# Substitutions in a nanobody against a bacterial MmcQ/YjbR protein

The starting design was a 118-residue nanobody (VHH), modelled against a bacterial DNA-binding protein of the MmcQ/YjbR family.

Target sequence: MTPEAFRDLALSFPEAEAASHFDSADARVRNKIFASRIDQDIAVLKLTPEQQQMLCEAEPEIFEPVKNAWGAKGWTQFHSTRADNATATSALWMAWRNTAPKSLLKQHTQTEF

Starting nanobody: QVQLQESGGGLVQAGGSLRLSCTTSGFIDILSDMSWFRQAPGEEREFVGRISLLVDIPRYADSVKGRFTISRDNAKNTFYLQMNSLKTEDTAVYYCAAFDIEEVLEYWGQGTQVTVSS

The predicted pose of the binder on its target:
Amino acid sequence: MTPEAFRDLALSFPEAEAASHFDSADARVRNKIFASRIDQDIAVLKLTPEQQQMLCEAEPEIFEPVKNAWGAKGWTQFHSTRADNATATSALWMAWRNTAPKSLLKQHTQTEF
Amino acid sequence: QVQLQESGGGLVQAGGSLRLSCTTSGFIDILSDMSWFRQAPGEEREFVGRISLLVDIPRYADSVKGRFTISRDNAKNTFYLQMNSLKTEDTAVYYCAAFDIEEVLEYWGQGTQVTVSS
């Protein structure tokens, strides 16, 4: 998918808001980052280590851990140009759910994506 | 806490080259980003370039693309700005900066002067 389509998809989630810091493009929920576009075709997602392992094993061309200590905490590179909409939606939903407060999670317990 | 110290500034003729260094110390594991900024007298601080520590990919301001290169040496906790084909408009104080992943924490060096003479 295109970088623009990925950004639009990330911002379509409940209470998702765009933010930028210098030259980065972040998607936040309640002011916490769940996705950030680092380059034209690379974003980072706030995943758990378990989710990261599962996705990196299933789709190693699309998902890989970030290179520094944040990788061990589950932060994961997402190669958006190699992914379809369904793959991106599933991964972004995981990231959003990892980040949104419990009260907001309860409002959105049924998967719409 | 993170400390940053720039070095390598000085006087250089237009068309010349200079390499700046930024040495990091402290709790550097919390960092996600290392950046260069510059400020000319009477102007606002301007973004020059950054390297993401998450993906190890540099990005540059349009004004320096093709002339400046960011690199790093993790063993020395140092990142570099290689400046080639320098112009008089590159004259400024150059700052290294570092940020955490949420961009709540920011750390700045004291700056190093770069002067490009014609």
């Amino acid at each position: 998918m295109t970088p623009e389509a990925f950004r639009d998809l990330a911002l379509s989630f409940p209470e998702a808001e765009a933010a930028s810091h210098f030259d980065s493009a972040d998607a936040r929920v309640r002011n916490k980052i769940f996705a950030s576009r680092i380059d034209q075709d690379i974003a980072v997602l706030k995943l758990t280590p378990e989710q990261q392992q599962m996705l990196c094993e299933a789709e190693p061309e699309i998902f890989e851990p970030v290179k520094n200590a944040w990788g061990a905490k589950g932060w994961t590179q997402f190669h958006s140009t190699r992914a379809d909409n369904a793959t991106a939606t599933s991964a972004l939903w995981m990231a959003w759910r990892n980040t949104a407060p419990k009260s907001l999670l309860k409002q959105h317990t049924q998967t719409e994506f | 806490q993170v400390q940053l110290q720039e070095s390598g500034g000085g006087l250089v003729q237009a068309g010349g080259s200079l390499r700046l260094s930024c040495t990091t110390s402290g709790f550097i594991d919390i960092l996600s980003d290392m950046s260069w900024f510059r400020q000319a007298p009477g102007e606002e601080r301007e973004f020059v370039g950054r390297i993401s520590l998450l993906v190890d990919i540099p990005r540059y301001a349009d004004s320096v693309k093709g002339r400046f290169t960011i690199s790093r040496d993790n063993a020395k906790n140092t990142f570099y700005l290689q400046m080639n084909s320098l112009k008089t408009e590159d004259t400024a104080v150059y700052y290294c900066a570092a940020f955490d992943i949420e961009e709540v924490l920011e750390y700045w060096g004291q700056g190093t002067q770069v002067t490009v003479s014609s």

Numbering runs sequentially along each chain, with no antibody scheme, and residues belong to the binder unless assigned to the target. All structures here were computed rather than measured, so every effect on binding is a prediction.

In CDR2, Leu54 lay against target Val44, Val66 and Trp70, while Arg59 formed a salt bridge with target Asp23. In CDR3, Ile101 met target Trp70 and Trp75, and Phe99 joined framework Phe37 against target Phe22. CDR1 contributed a backbone hydrogen bond from Leu31 to target Asn68. Each round modified the reference, meaning the best design so far, and was judged against it.

## Round 1: Asp56 to Ala

Predicted affinity went down when Asp56 became Ala. The aspartate had rested against target Lys67, and without it no reliable complex emerged. An acidic group beside that lysine may have helped position CDR2.

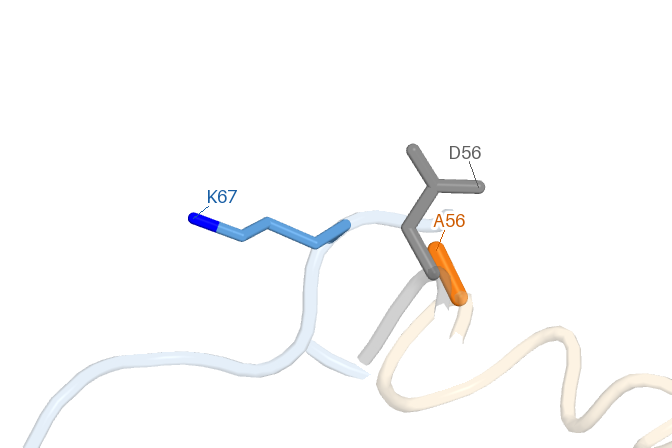
Asp56 to Ala beside target Lys67, with the old side chain in gray, the new in orange and the target in blue. Here and below, any dashes link polar atoms that lie close in one sampled model; the discussion ignores those that don't recur across predictions.

## Round 2: Leu31 to Phe

With Leu31 changed to Phe, modelled affinity seemed about the same as the reference's, and the substitution was not kept. Both residues bonded to target Asn68 through their backbone, which requires no particular side chain. Arg50 gained a hydrogen bond to the backbone of target Ile38, without evident benefit.

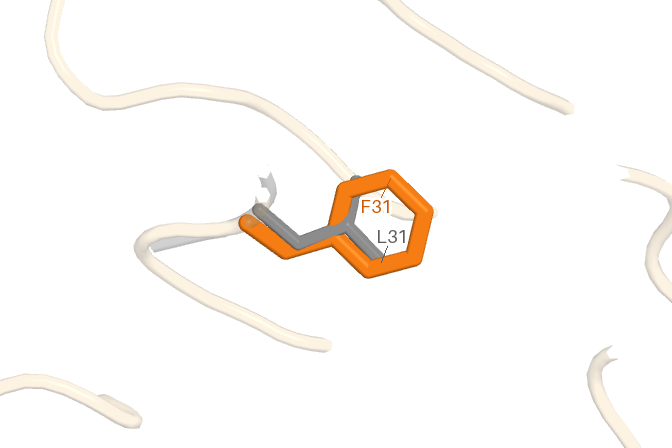
Leu31 to Phe, with no target residue near enough to draw.

## Round 3: Glu102 to Tyr

Next to the reference, the Glu102 to Tyr variant was predicted to bind worse. Glutamate had touched target Ile33 and hydrogen-bonded to its backbone, while its own backbone bonded to target Arg28. Tyrosine leaned on target Trp70 instead. Apparently neither this nor a new salt bridge from Glu103 to target Arg28 repaid the loss.

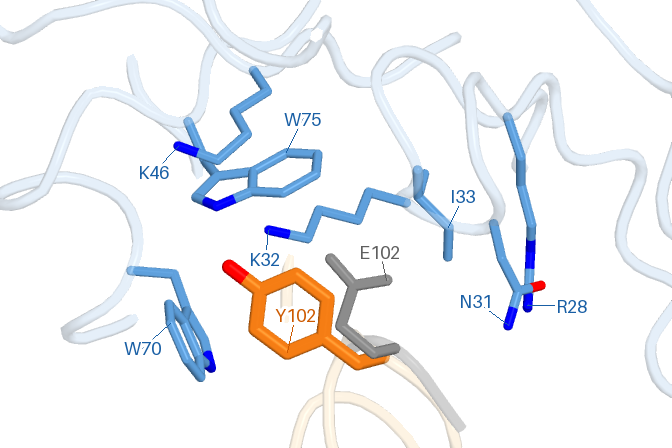
Glu102 to Tyr among target residues including Arg28, Ile33 and Trp70.

## Round 4: Asp29 to Ser

Computed affinity stayed about level for Asp29 to Ser, so the reference stood. Either residue only grazed target Ala69 and Trp70, suggesting a peripheral position. A salt bridge from Glu103 to target Arg28 appeared here too.

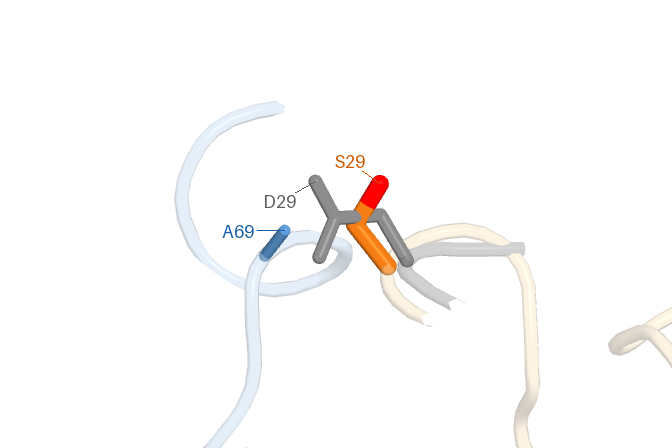
Asp29 to Ser near target Ala69.

## Round 5: Leu54 to Tyr and Arg59 to Leu

Combining Leu54 to Tyr with Arg59 to Leu gave far lower predicted affinity than the reference. The variant could not be placed with confidence. It put a bulky ring where leucine had fitted a hydrophobic patch, and removed the arginine that paired with target Asp23 and bonded to the backbone of target Asp23 and Ile38. Either change could have been responsible.

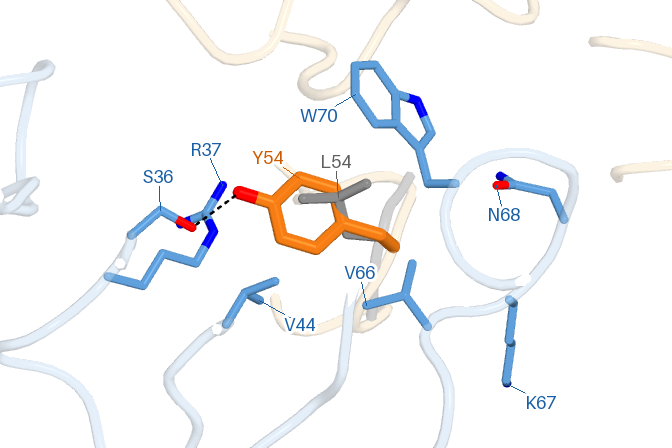
Leu54 to Tyr among target residues including Val44, Val66 and Trp70.

## Round 6: Ile101 to Gln

The Ile101 to Gln variant was expected to bind worse than the reference. Glutamine kept contact with target Trp75 and made a backbone hydrogen bond to target His21, but left target Trp70. The binder shifted, gaining CDR1 contacts while Phe37 parted from target Phe22. A polar amide probably suited the tryptophan surface less well than a branched hydrocarbon.

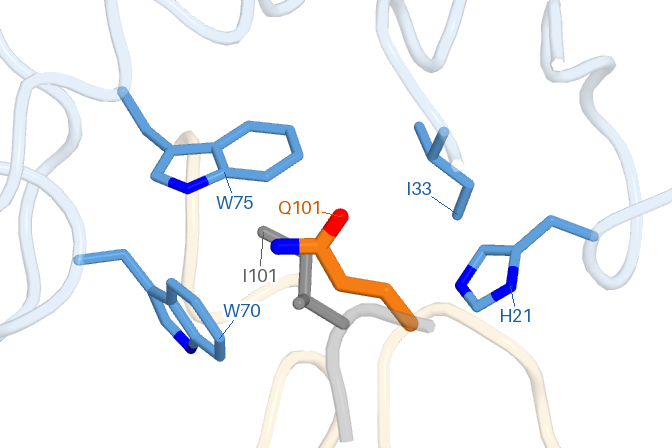
Ile101 to Gln with target His21, Ile33, Trp70 and Trp75.

## Round 7: Leu31 to Gln

Predicted affinity rose sharply for Leu31 to Gln, and this variant became the reference. The backbone hydrogen bond of residue 31 moved from target Asn68 to target Trp70 as the binder resettled. Asp33 now bonded to target His21, Ser35 touched target Phe22, and Arg50 bonded to that residue's backbone. In exchange, Leu54 and Glu102 lost their bonds to the backbone of target Lys67 and Ile33, respectively.

The gain plausibly came from this new seating, since no contact of the glutamine side chain explained it.

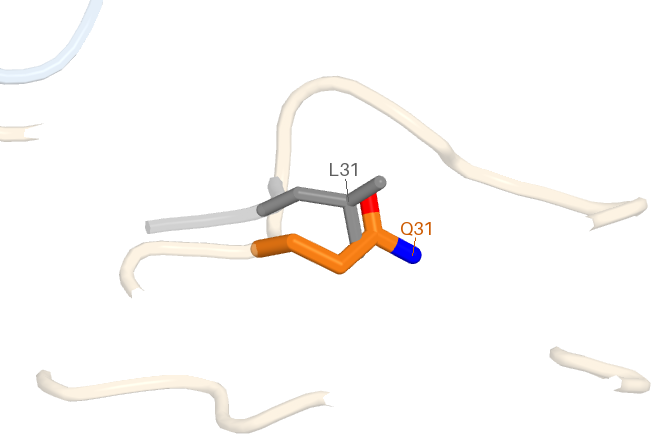
Leu31 to Gln, with no target residue within drawing range.

## Round 8: Asp33 to Asn

After Asp33 was changed to Asn, modelled affinity appeared far below that of the new reference. Aspartate had hydrogen-bonded to target His21, whereas the variant found no convincing placement. Asparagine is nearly the same size but neutral, which points to a need for the carboxylate.

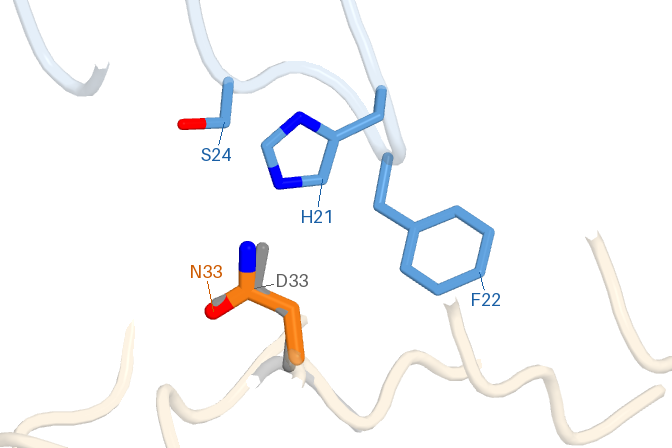
Asp33 to Asn, overlaid on the earlier pose, with target His21, Phe22 and Ser24.

## Round 9: Ser52 to Tyr and Phe99 to Tyr

Against the reference, the variant with Ser52 to Tyr and Phe99 to Tyr was predicted to bind far worse. Ser52 had only brushed target Arg37, while Tyr52 reached target Ser24 and Ile38. Tyr99 kept the phenylalanine's contacts with target His21, Phe22 and Ile33. However, Ser35 came away from target Phe22, and Arg50 no longer rested on target Ser24. Added bulk may have disturbed these neighbours, though neither tyrosine was tested alone.

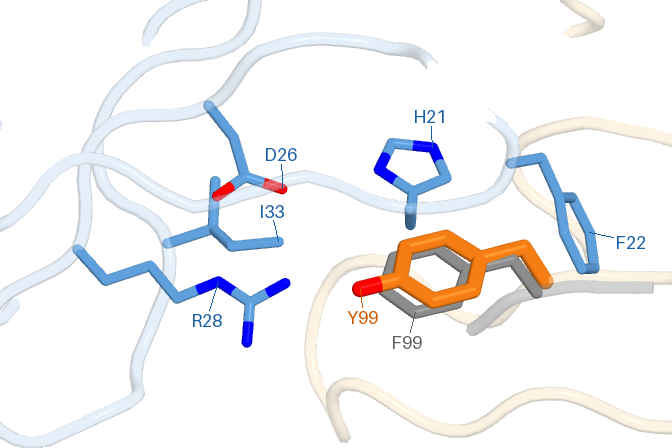
Phe99 to Tyr with target residues including His21, Phe22 and Ile33.

## Round 10: Ile101 to Phe

Expected affinity fell for Ile101 to Phe. Isoleucine had nestled among target Ile33, Trp70 and Trp75, whereas the ring met target His21, Ser36 and Trp75. Glu102 lost its hold on target Trp75, and Gln31 its bond to target Trp70. Shape therefore seemed to matter here as well as hydrophobicity.

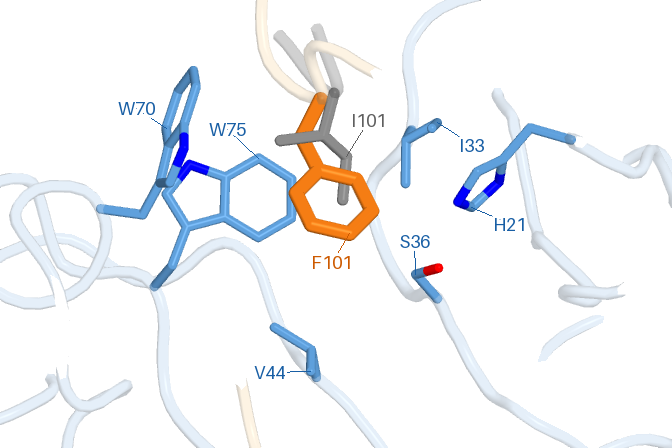
Ile101 to Phe with target residues including His21, Ser36, Trp70 and Trp75.

## Round 11: Leu54 to Thr and Ala97 to Met

With Leu54 to Thr and Ala97 to Met together, computed affinity was lower than the reference's. The shorter threonine still touched target Val44 and Val66 but missed target Trp70. Methionine, like alanine, met target Phe22, but Glu106 lost contact with that residue and Arg50 lost its bond to it. Lost reach at 54 or crowding at 97 could each account for the result.

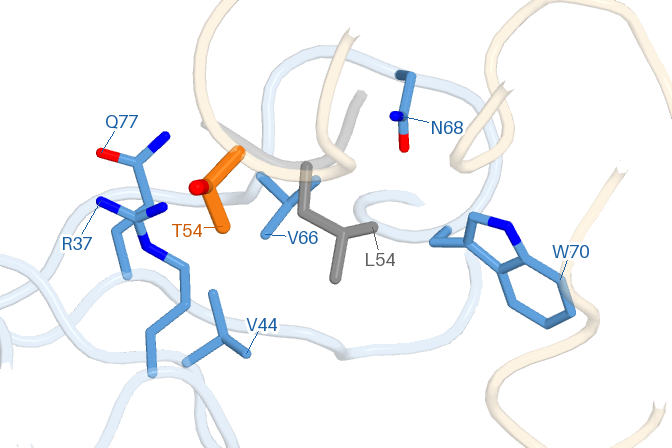
Leu54 to Thr with target residues including Val44, Val66, Trp70 and Gln77.

## Round 12: Phe99 to Pro

Relative to the reference, the Phe99 to Pro variant was predicted to bind far worse. The ring had lain against target His21, Phe22 and Ile33, and no dependable pose remained without it. Proline removes aromatic surface and constrains the backbone, so it may also have reshaped CDR3.

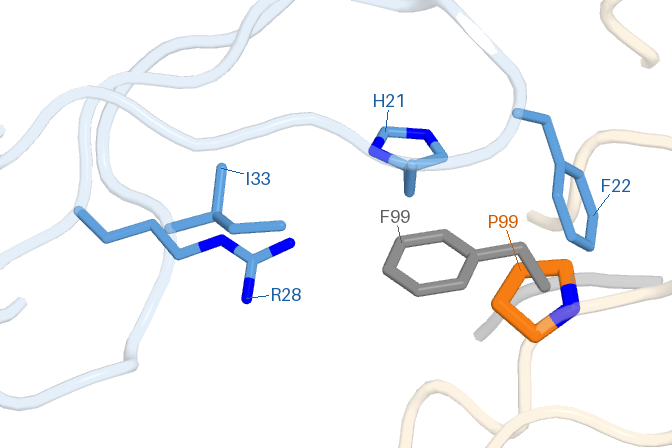
Phe99 to Pro, overlaid on the earlier pose, with target His21, Phe22, Arg28 and Ile33.

## Round 13: Leu54 to Tyr

Predicted affinity dropped for Leu54 to Tyr alone. Tyrosine retained leucine's contacts with target Val44, Val66, Trp70 and Gln77, so these did not explain the loss. The backbone bond of Gln31 switched from target Trp70 back to target Asn68, hinting that the rigid ring nudged the neighbouring loop.

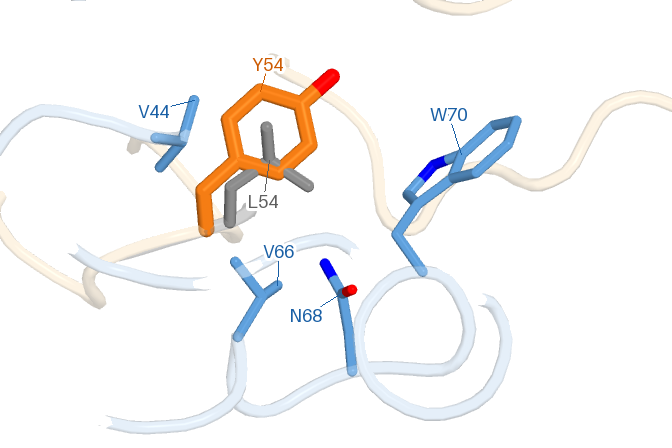
Leu54 to Tyr with target Val44, Val66, Asn68 and Trp70.

## Round 14: Ile101 to Tyr and Glu102 to Asp

Pairing Ile101 to Tyr with Glu102 to Asp left modelled affinity below the reference's. Tyrosine bonded to target His21 but gave up target Ile33. Aspartate kept the salt bridge to target Lys46 and added target Lys73 as a partner, yet lost glutamate's packing and hydrogen bond with target Trp75. Extra charge pairing apparently could not offset a poorer fit, though the substitutions' effects were not separated.

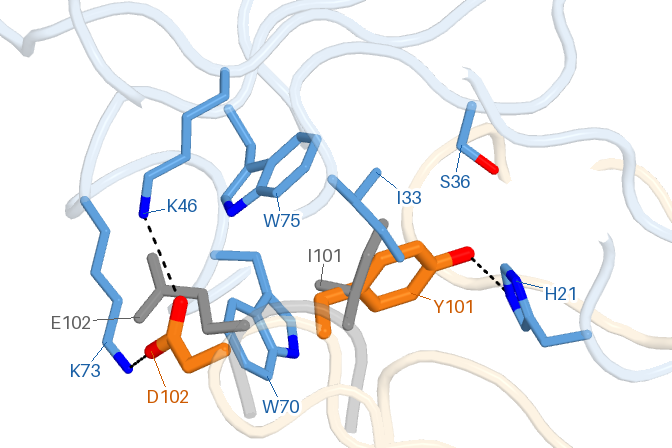
Ile101 to Tyr and Glu102 to Asp with target residues including His21, Lys46, Lys73 and Trp75.

## Round 15: Asp100 to Leu and Glu102 to Gln

Beside the reference, the variant carrying Asp100 to Leu and Glu102 to Gln was expected to bind far worse. Its position on the target was uncertain. Asp100 had scarcely touched target Trp70, while Glu102 had paired with target Lys46. Neutralizing the glutamate was thus a plausible cause, but leucine might also have altered the loop.

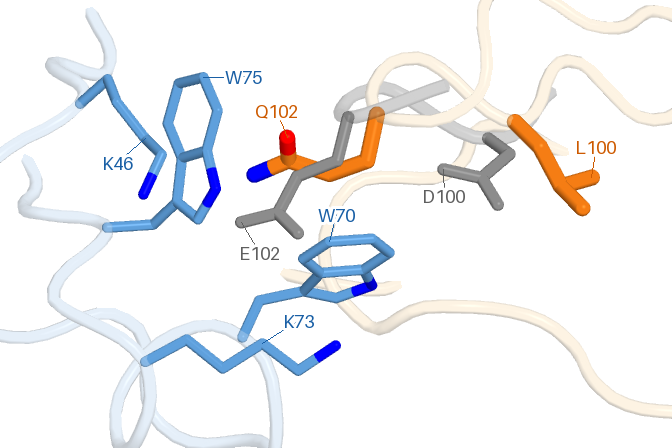
Asp100 to Leu and Glu102 to Gln, overlaid on the earlier pose, with target Lys46, Trp70, Lys73 and Trp75.

## Round 16: Leu54 to Met

Computed affinity went up for Leu54 to Met, which joined Gln31 in the reference. Methionine kept the contacts with target Val44, Val66 and Trp70 and extended to target Trp75. Its backbone bonded to that of target Lys67, replacing a bond to target Gln77. A long, flexible, nonpolar chain probably followed this patch better than short threonine or rigid tyrosine.

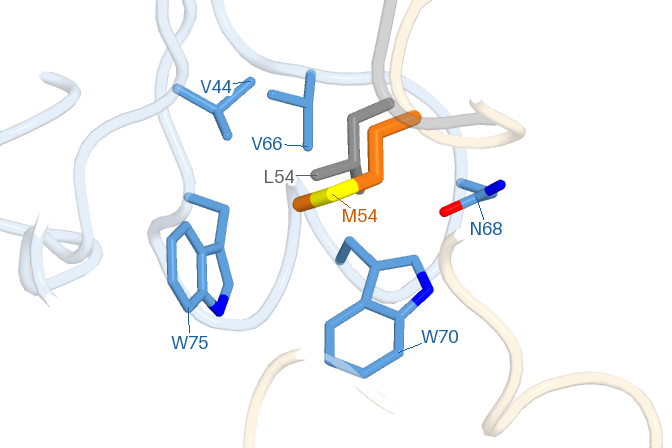
Leu54 to Met with target Val44, Val66, Asn68, Trp70 and Trp75.

## Round 17: Asp33 to Glu

For Asp33 to Glu, predicted affinity came out lower than the updated reference's. Glutamate still touched target His21 but lost the hydrogen bond to it, along with the contact to target Phe22. Taken with the asparagine result, this suggested that position 33 needed both the charge and the short reach of aspartate.

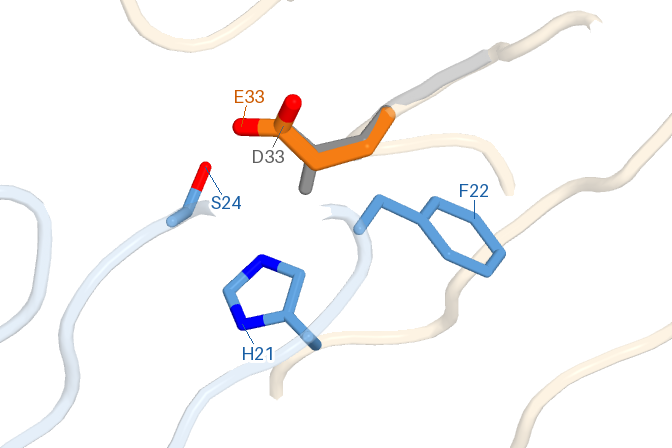
Asp33 to Glu with target His21, Phe22 and Ser24.

## Round 18: Asp29 to Glu

The Asp29 to Glu variant was modelled to bind about as well as the reference and was not carried forward. Both residues merely skimmed target Trp70, although Gln31 lost its backbone bond to that tryptophan. Position 29 again looked tolerant.

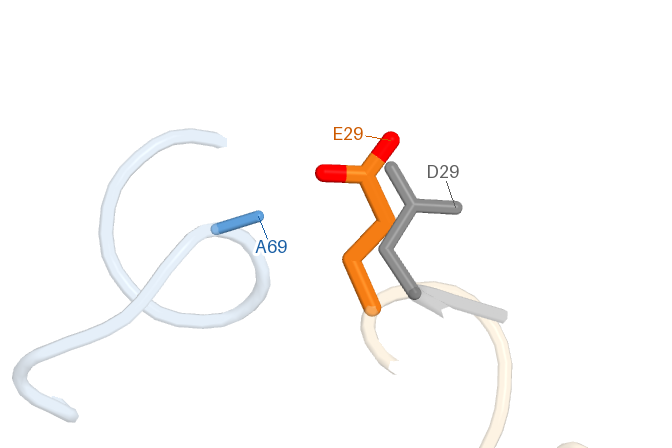
Asp29 to Glu near target Ala69.

## Round 19: Gln31 to Leu and Asp100 to Asn

Predicted affinity rose with Gln31 to Leu and Asp100 to Asn, and both were kept. The contacts offered no explanation: residue 31 retained its backbone bond to target Trp70, and residue 100 still hardly reached that ring. Neither substitution could be credited alone. Notably, restoring leucine did not restore its original bond to target Asn68, so glutamine seemed dispensable for the newer seating in this background.

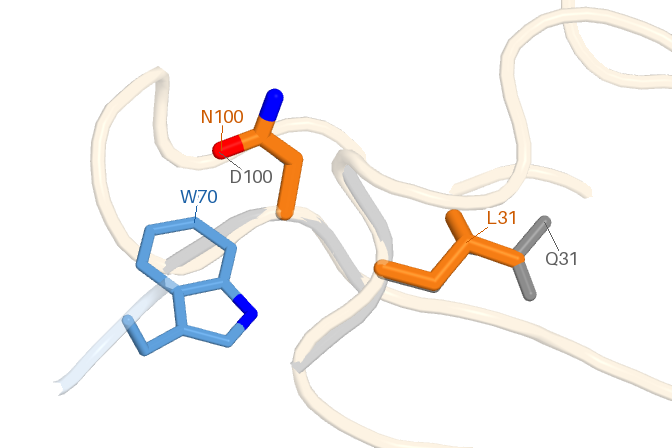
Gln31 to Leu and Asp100 to Asn with target Trp70.

## The final design

The design from round 19 was the best overall, with far better predicted binding than the start and a confidently modelled interface. Because position 31 had reverted, it differed from the start only by Leu54 to Met and Asp100 to Asn.

Final sequence: QVQLQESGGGLVQAGGSLRLSCTTSGFIDILSDMSWFRQAPGEEREFVGRISLMVDIPRYADSVKGRFTISRDNAKNTFYLQMNSLKTEDTAVYYCAAFNIEEVLEYWGQGTQVTVSS

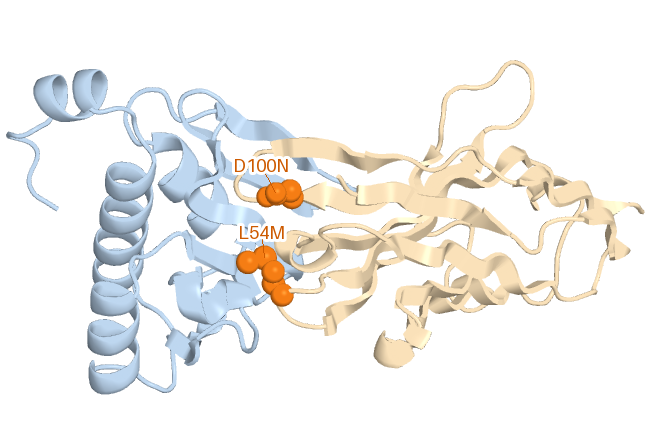
The final complex, with the target in pale blue, the binder in pale orange and side chains that differ from the start as orange spheres.

## What this target wants from a binder

The predictions favored well-fitted aliphatic side chains against target Trp70 and Trp75: flexible Met at 54, which also covered target Val44 and Val66, and branched Ile at 101, which also met target Ile33. Around target Phe22 they favored keeping Phe99, supported by Phe37, Phe47 and the small Ser35 and Ala97.

The preferred polar contacts depended on length as well as charge. Asp33 suited target His21, Glu102 reached target Lys46, Lys73 and Trp75, and Arg59 paired with target Asp23. Position 29 tolerated the changes tried, and position 31 made its contact through the backbone.

The predictions argued against aromatic rings at 54, 101 or 102, glutamine at 101, proline at 99, and even conservative replacements of Asp33. Enlarging 52 or 97, removing Arg59, and shortening or neutralizing Glu102 also looked risky, though that evidence came only from paired substitutions.